# Side chains at a minibinder–phosphatase interface

An aspartate sits in a loop of the target, immediately before a leucine in a strand, placing a negative charge beside nonpolar surface. The target is 2-hydroxy-3-keto-5-methylthiopentenyl-1-phosphate phosphatase from Syntrophus, and the binder is a helical minibinder of 69 residues.

Target sequence: MSGRKSVDDRKKRNAKKMGRQKTLILCDFDGTTCSNDMGNTIMNRFAKGWQEIDRSYCANVIGSRLAYLQIQPLFRGTERGMVNYALEHEKLDPHFGSFYENCRDKGIDLKIVSDGLDFYISSILQKHGLEEIEFYANRIVFHNDAKVSLEFPSPRNGCDLCGTCKSTILDSHRESYDSIIYVGDSYSDVCPSQKADLVFAKPILSEKCRKRGKACIDYENFRDVAEYLSKMLETEESRKVELRPLRGVTG

Starting binder sequence: SDEEAERELEKAQRRLARAELYLAFLLVTGPESGVTPEEVREAEQAVAAAEREVLRALEEVERRERARQ

Backbone model:
């Protein structure tokens, strides 16, 4: 058994040596995978007064983790009520599911990185049959008195801009993938975008990336992302075929 | 060492993958984005250079494997 395991490990290394590329796509959730901002949608309904605290966050007085901790006591709602509201109001990009399936068929991994809350991401993905997608997000814990606690499983030491640090999550995948593509829409996506190899960006993120000299592609929805990615993969494959020696011509 | 040769091959493969992605980006977006033929040529040269690095690193890994046998 040990010899077979060792041979299998060698075969995996040899397949990579033969030029098989491993690609990861990291997608933001709010404003990206969902066309609407579910975080704001939930807080508008269940955390009255949260906008005052969000104003301090937007003015760079506090980071997202501290803002969430200040918003935490404003939450009033049950798990069932908040999940039902999320499922009623979610606007998952209608092309995301097929995009994910195409990526899977091509051996391209896709994961979600979000500074939103796990309960609505998990519930929305499950509603659409996408529960196998790995995601990183802030955690909500529901209590019996319609109160909540918030937890931050993926922070960044010394930085409090986000409860979930998307750039740290990207870094943790650097050695496992040859290329990392980031798909995002807003200010929270700037840091991870600087570390990604290619960025798909909505207007706010696109402006920030261009000012920093970062290669990015504008998109409106996941049909656009799929179309560009397909064209780039075809271009790469055509170039590899063109570079291979032709039989019997140059001797 | 053998471990260092494998690590260098992996690094070379990542550099090639990134160069190929950038070239594909230029080719897909280029006409409408004002990408010049010189920019494409430079990206093509970067891919070719990365390809040579992968070949050199692969040859070293294979040389070490043969030396162990």
């Amino acid at each position: 058994m040990s010899g077979r395991k060792s041979v299998d490990d060698r075969k995996k290394r040899n397949a990579k040596k033969m030029g098989r590329q491993k690609t990861l796509i990291l997608c933001d959730f709010d404003g990206t995978t969902c066309s609407n901002d579910m975080g704001n949608t939930i807080m508008n309904r269940f955390a009255k007064g949260w906008q005052e605290i969000d104003r301090s966050y937007c003015a760079n007085v506090i980071g997202s983790r501290l803002a969430y901790l200040q918003i935490q006591p404003l939450f009033r709602g049950t798990e069932r009520g908040m999940v039902n509201y999320a499922l009623e109001h979610e606007k998952l990009d209608p092309h995301f599911g097929s995009f994910y399936e195409n990526c899977r068929d091509k051996g391209i991994d896709l994961k979600i990185v979000s500074d939103g809350l796990d309960f609505y991401i998990s519930s929305i993905l499950q509603k659409h049959g996408l529960e196998e997608i790995e995601f990183y997000a802030n955690r909500i814990v529901f209590h019996n008195d319609a109160k909540v606690s918030l937890e931050f499983p993926s922070p960044r030491n010394g930085c409090d801009l986000c409860g979930t640090c998307k750039s740290t999550i990207l870094d943790s995948h650097r050695e496992s993938y040859d290329s990392i593509i980031y798909v995002g829409d807003s200010y929270s996506d700037v840091c991870p975008s600087q570390k990604a190899d290619l960025v798909f960006a909505k207007p706010i993120l696109s402006e920030k990336c261009r000012k920093r000299g970062k290669a990015c592609i504008d998109y409106e929805n996941f049909r656009d992302v799929a179309e560009y990615l397909s064209k780039m993969l075809e271009t790469e494959e055509s170039r590899k075929v063109e570079l291979r020696p032709l039989r019997g011509v140059t001797g | 060492s053998d471990e260092e040769a494998e690590r260098e091959l992996e690094k070379a493969q990542r550099r090639l993958a990134r160069a190929e992605l950038y070239l594909a980006f230029l080719l897909v977006t280029g006409p409408e984005s004002g990408v010049t033929p010189e920019e494409v040529r430079e990206a093509e040269q970067a891919v070719a250079a990365a390809e040579r690095e992968v070949l050199r690193a692969l040859e070293e890994v294979e040389r070490r494997e043969r030396a162990r046998q």

All structures and binding effects described here are computed, and none is measured. Each design makes one substitution in the running best, which is initially the starting binder.

## Design 1: L21V

Problem: What happens when L21, in the binder's first helix, becomes valine?

Solution: The modelled interface deteriorates sharply, so leucine stays. L21 rests against target D197 and L198 and makes a backbone hydrogen bond to target E236, while the valine variant finds no reliable pose. Valine is shorter and branches near the backbone, so it probably cannot fill the same space.

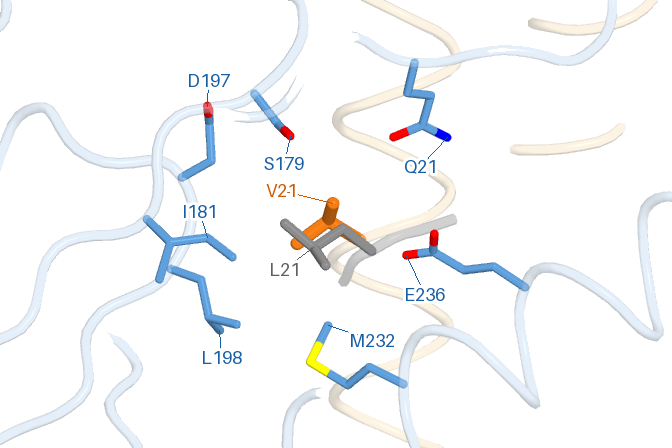
L21V near target D197, L198 and E236, with the old side chain in gray, the new one in orange and target residues in blue. Only one of the repeated predictions is pictured each time, with dashes for its possible hydrogen bonds; a bond that most other predictions lack is treated as absent in the text.

## Design 2: E44R

Problem: How does the charge reversal E44R, in the binder's second helix, fare?

Solution: It is predicted to bind far worse and is dropped. E44 only grazes target R239, yet with arginine the binder has no convincing placement. Repulsion between the two arginines is plausible, although so light a contact hardly explains the size of the loss.

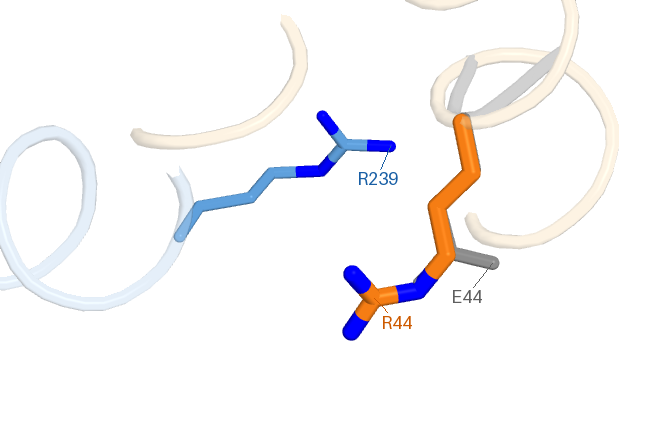
E44R beside target R239, with the variant laid onto the earlier pose.

## Design 3: F25Y

Problem: F25Y adds a hydroxyl to a ring in the binder's first helix. What follows?

Solution: This design outperforms the running best in silico and replaces it. Both rings lie against target L198, A215 and I217. Nearby, binder Y22 gains contact with target A215, and binder T29 with target I217. The benefit may come from closer seating of this whole stretch, since the ring keeps the same partners.

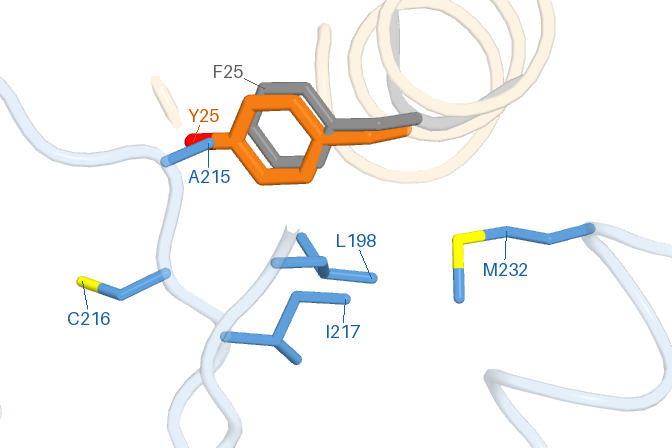
F25Y among target L198, A215 and I217.

## Design 4: R18W

Problem: What does tryptophan do in place of R18 in the binder's first helix?

Solution: The variant is much less likely to bind, by the model, and R18 is retained. Despite the nearby positive charge of target R174, R18 forms a salt bridge with target D197 and a hydrogen bond to the backbone of target D178. Tryptophan yields no dependable pose, probably because a bulky, neutral ring cannot reproduce these interactions.

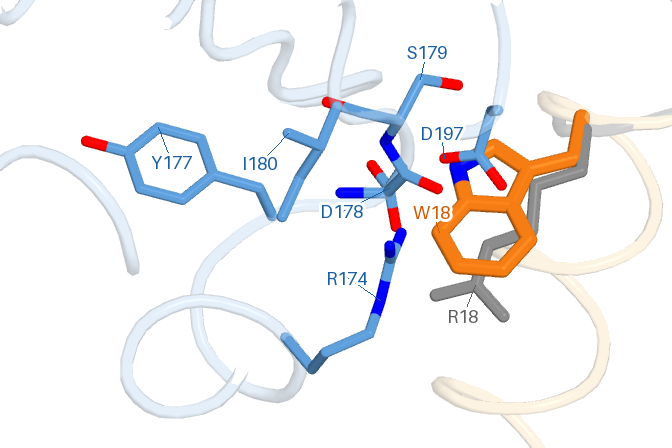
R18W overlaid on the earlier pose, near target R174, D178 and D197.

## Design 5: L21R

Problem: How does the binder respond when its L21 becomes arginine?

Solution: L21R is predicted to be very harmful and is discarded. Leucine contacts target D197 and L198, whereas arginine leaves the binder without a settled pose. Even with an aspartate nearby, the cost of burying a charge against nonpolar surface may be too high.

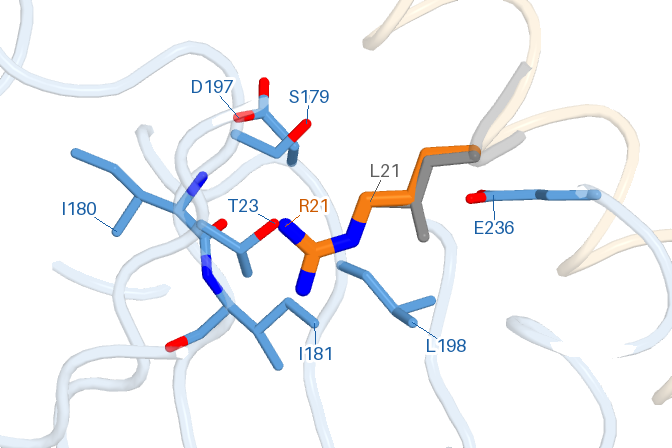
L21R placed on the earlier pose, among target I181, D197 and L198.

## Design 6: E65R

Problem: What is the effect of E65R, near the end of the binder's second helix?

Solution: It underperforms in silico, leaving the running best unchanged. Neither side chain holds a steady contact with the target, so the contacts do not explain the loss. A longer-range charge effect is possible.

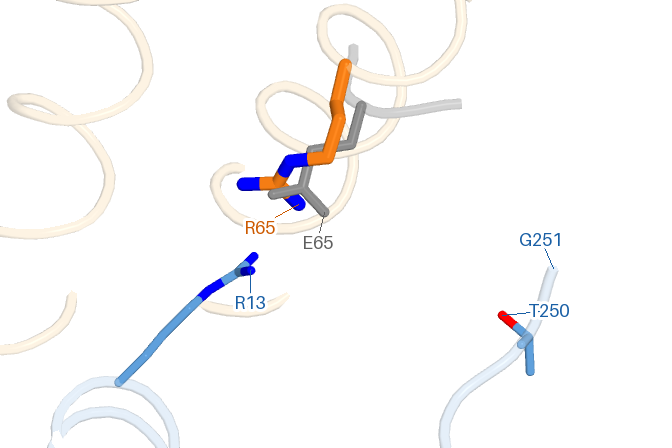
E65R with target R13, T250 and G251.

## Design 7: E20P

Problem: E20P puts proline in the binder's first helix. What is the result?

Solution: Predicted binding is far worse, and the substitution is dropped. E20 only brushes target E236 and K240, but the proline variant has no reliable placement. Proline lacks the backbone NH needed for helical hydrogen bonding, so it probably distorts the helix that carries most of the interface.

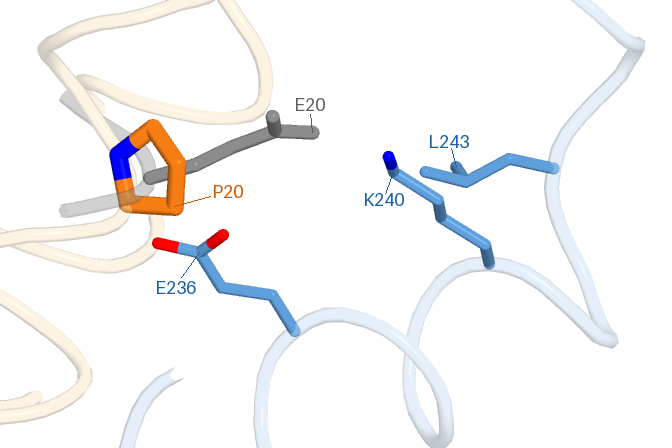
E20P superimposed on the earlier pose, near target E236, K240 and L243.

## Design 8: R14Y

Problem: How does tyrosine compare with R14 in the binder's first helix?

Solution: The design underperforms by a wide margin in silico, so arginine stays. R14 lies against target D178. Y14 instead touches target C159 and L161 and hydrogen-bonds to target D160, in a different pose. The ring may fit the original site poorly, and new contacts elsewhere need not mean a better interface.

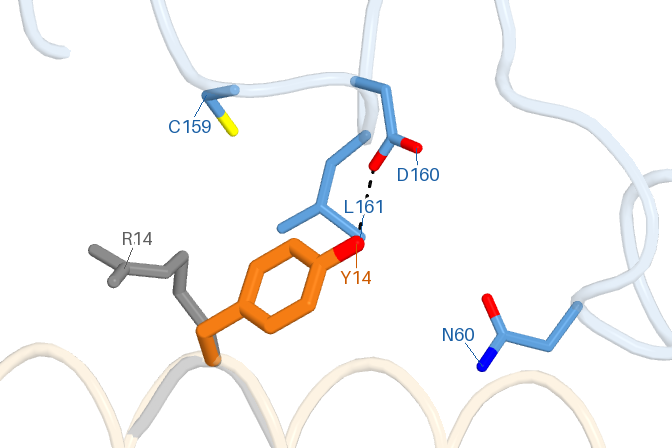
R14Y near target C159, D160 and L161, with the old binder laid onto the new pose.

## Design 9: R18K

Problem: R18K exchanges one positive binder side chain for another. Does it matter?

Solution: The binder is predicted to bind worse, and R18 remains. Lysine scarcely reaches target D197, losing both the salt bridge and the hydrogen bond to the backbone of target D178. New salt bridges from binder E65 to target R10 and R13 do not compensate. Arginine's reach and branched hydrogen-bonding group seem to matter beyond its charge.

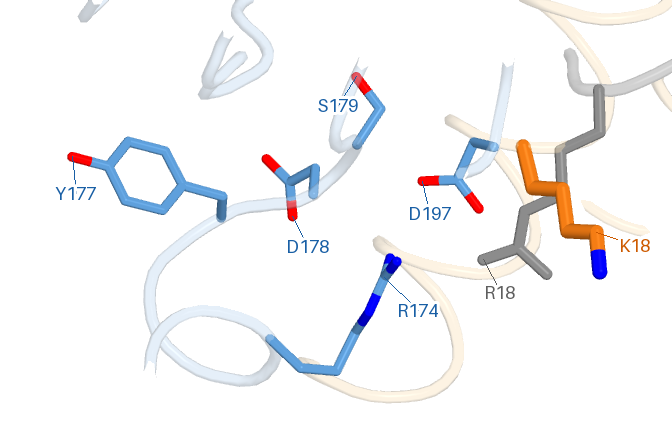
R18K beside target R174, D178 and D197.

## Design 10: E20R

Problem: What comes of reversing a charge in the binder's first helix with E20R?

Solution: The modelled interface improves, and E20R joins F25Y in the running best. Where glutamate only skims target E236 and K240, arginine settles against E236, though close to the positive K240. Target R239 also gains a contact with binder L27 and a salt bridge with binder E44. A better charge match with target E236 may outweigh the repulsion.

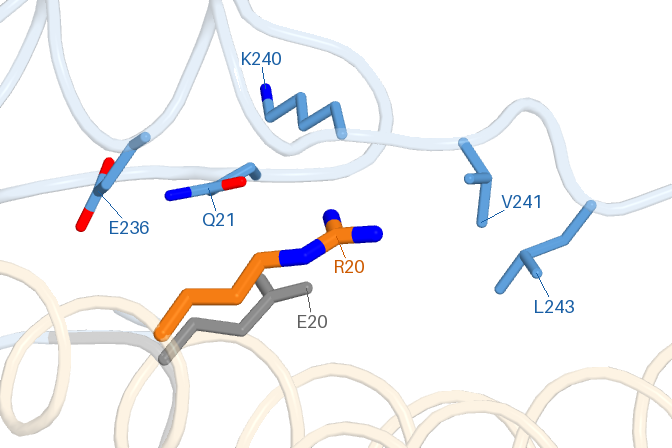
E20R near target E236 and K240.

## Design 11: T29M

Problem: What happens when T29, late in the binder's first helix, becomes methionine?

Solution: This design is more likely to bind, by the model, and becomes the running best. Threonine touches target I217 and Y228. Methionine keeps only I217, while binder L58 gains contact with target P245. A flexible, nonpolar side chain may suit the isoleucine better than threonine does, even with fewer partners.

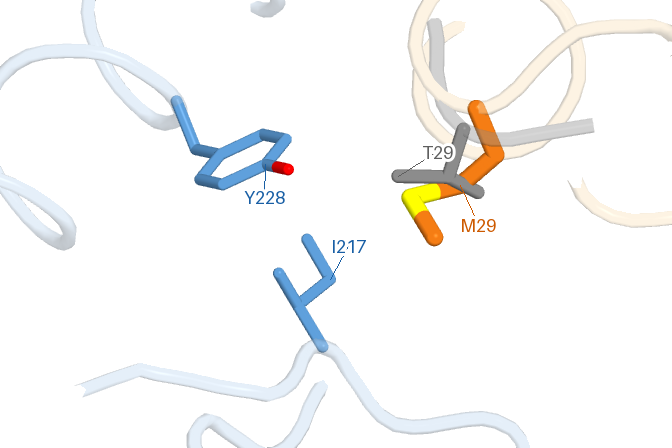
T29M with target I217 and Y228.

## Design 12: R14V

Problem: How does the binder fare with valine in place of its R14?

Solution: R14V is predicted to be harmless but offers no gain, so it is not kept. Valine preserves the contact with target D178 and removes a positive charge near target K16. Taken with R14Y, this suggests that the position needs no charge but is sensitive to shape.

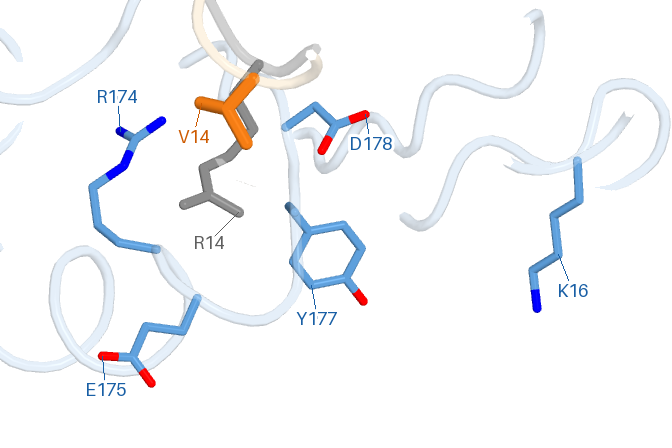
R14V near target K16, E175 and D178.

## Design 13: L21N

Problem: L21N gives the binder a polar side chain of similar size. What does the model predict?

Solution: The modelled interface deteriorates severely, and leucine is retained. L21 contacts target D197 and makes a backbone hydrogen bond to target E236, while asparagine gives no trustworthy pose. Together with valine and arginine, this points to a need for both leucine's shape and its nonpolar character.

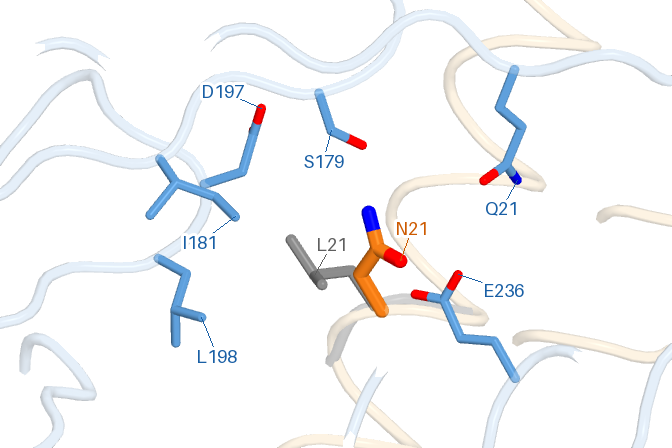
N21 from L21N laid onto the earlier pose, near target D197, L198 and E236.

## Design 14: A24Y

Problem: What follows from enlarging A24, in the binder's first helix, to tyrosine?

Solution: The substitution is predicted to be harmful and is left out. Alanine sits against target M232 and T235. Tyrosine also reaches target E236 and R239, but the pose shifts. Binder R20, E51 and L55 gain contacts with target M18, while binder L21, L23 and E51 lose their respective links to target E236, R239 and L243. The ring probably pries a close-fitting helix out of position.

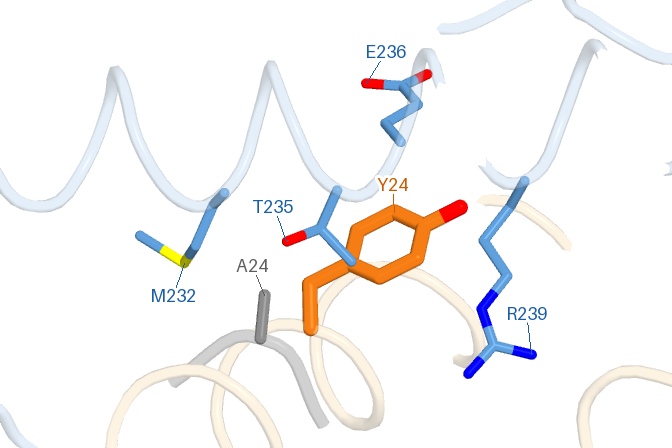
A24Y among target M232, T235, E236 and R239.

## Design 15: V54S

Problem: What does V54S, in the binder's second helix, do?

Solution: Predicted binding is about the same, and the running best stands. Valine leans on target L243, which serine hardly touches. Binder L21 also loses its hydrogen bond to target E236, and binder L55 its contact with target R244, so these interactions appear dispensable here.

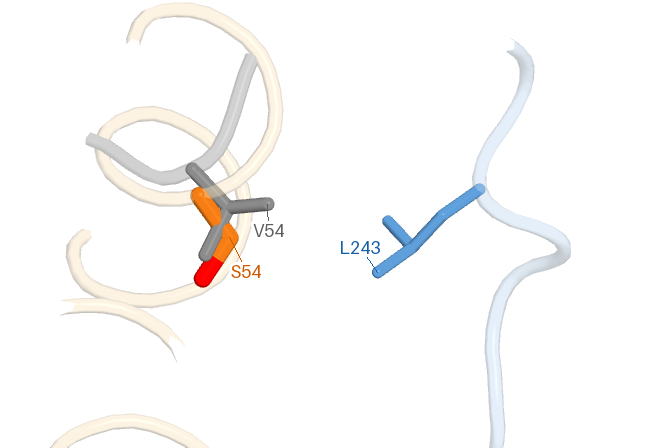
V54S beside target L243.

## Design 16: L58G

Problem: L58G removes a side chain from the binder's second helix. How does it compare?

Solution: It roughly matches the running best in silico and is not adopted. Glycine gives up leucine's contact with target P245, and binder V54, L55 and E59 lose theirs with target L243, R244 and P245, respectively. Packing against this target loop seems to contribute little.

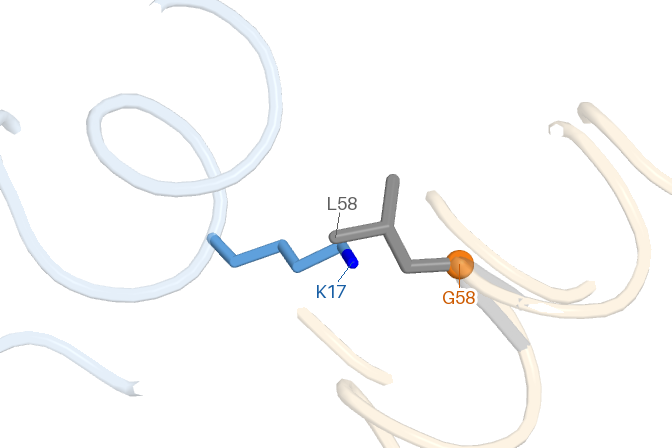
L58G with target K17, the old binder overlaid on the new pose.

## Design 17: E10Y

Problem: What is the effect of E10Y, early in the binder's first helix?

Solution: By the model, the variant is about as likely to bind, and E10 stays. Glutamate grazes target K16, while tyrosine finds no lasting partner. Binder R14 gains a salt bridge with target E175, as binder L21, L55 and E59 lose links to target E236, R244 and P245. These changes may be minor or may cancel.

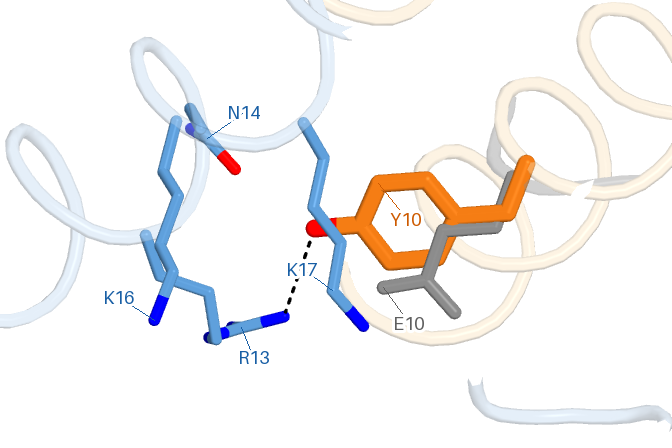
E10Y near target R13, K16 and K17.

## Design 18: E62R

Problem: How does the charge reversal E62R, in the binder's second helix, turn out?

Solution: The modelled interface holds about level, so the substitution is not carried forward. Arginine rests on target P245, which glutamate only brushes. As with L58G, contact with this proline appears to count for little.

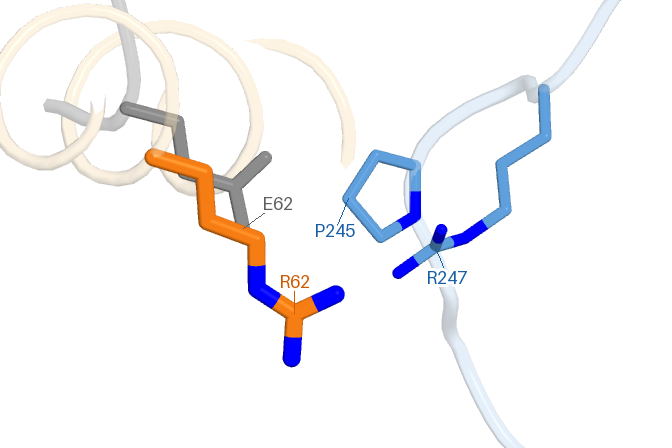
E62R with target P245 and R247.

## The design with E20R, F25Y and T29M

The best design overall combines these three substitutions. It is predicted to bind far better than the starting binder, and its interface is modelled with confidence.

Final binder sequence: SDEEAERELEKAQRRLARARLYLAYLLVMGPESGVTPEEVREAEQAVAAAEREVLRALEEVERRERARQ

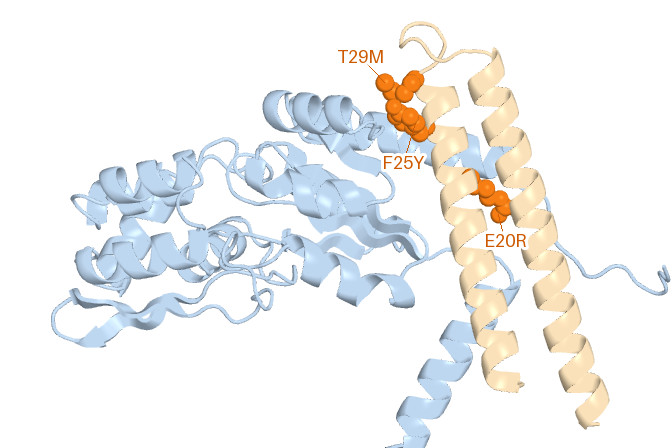
The final complex, with the target in pale blue, the binder in pale orange and the side chains from E20R, F25Y and T29M as orange spheres.

## What this target wants from a binder

The predictions favor an interface carried by the binder's first helix. Arginine at binder position 18 engages target D197 and the backbone of D178, and leucine at 21 fits beside the same aspartate. Further along the binder, they favor arginine at 20 against target E236, a small residue at 24 against target M232 and T235, tyrosine at 25 on target L198, A215 and I217, and methionine at 29 on target I217. In the second helix, they favor keeping glutamate at 44, opposite target R239, and at 65, for reasons that remain unclear.

The predictions disfavor proline at binder position 20, large rings at 14, 18 or 24, lysine at 18, shorter, polar or charged replacements at 21, and arginine at 44 or 65. Binder positions 10, 54, 58 and 62 look more permissive, although each is tested with only one substitution.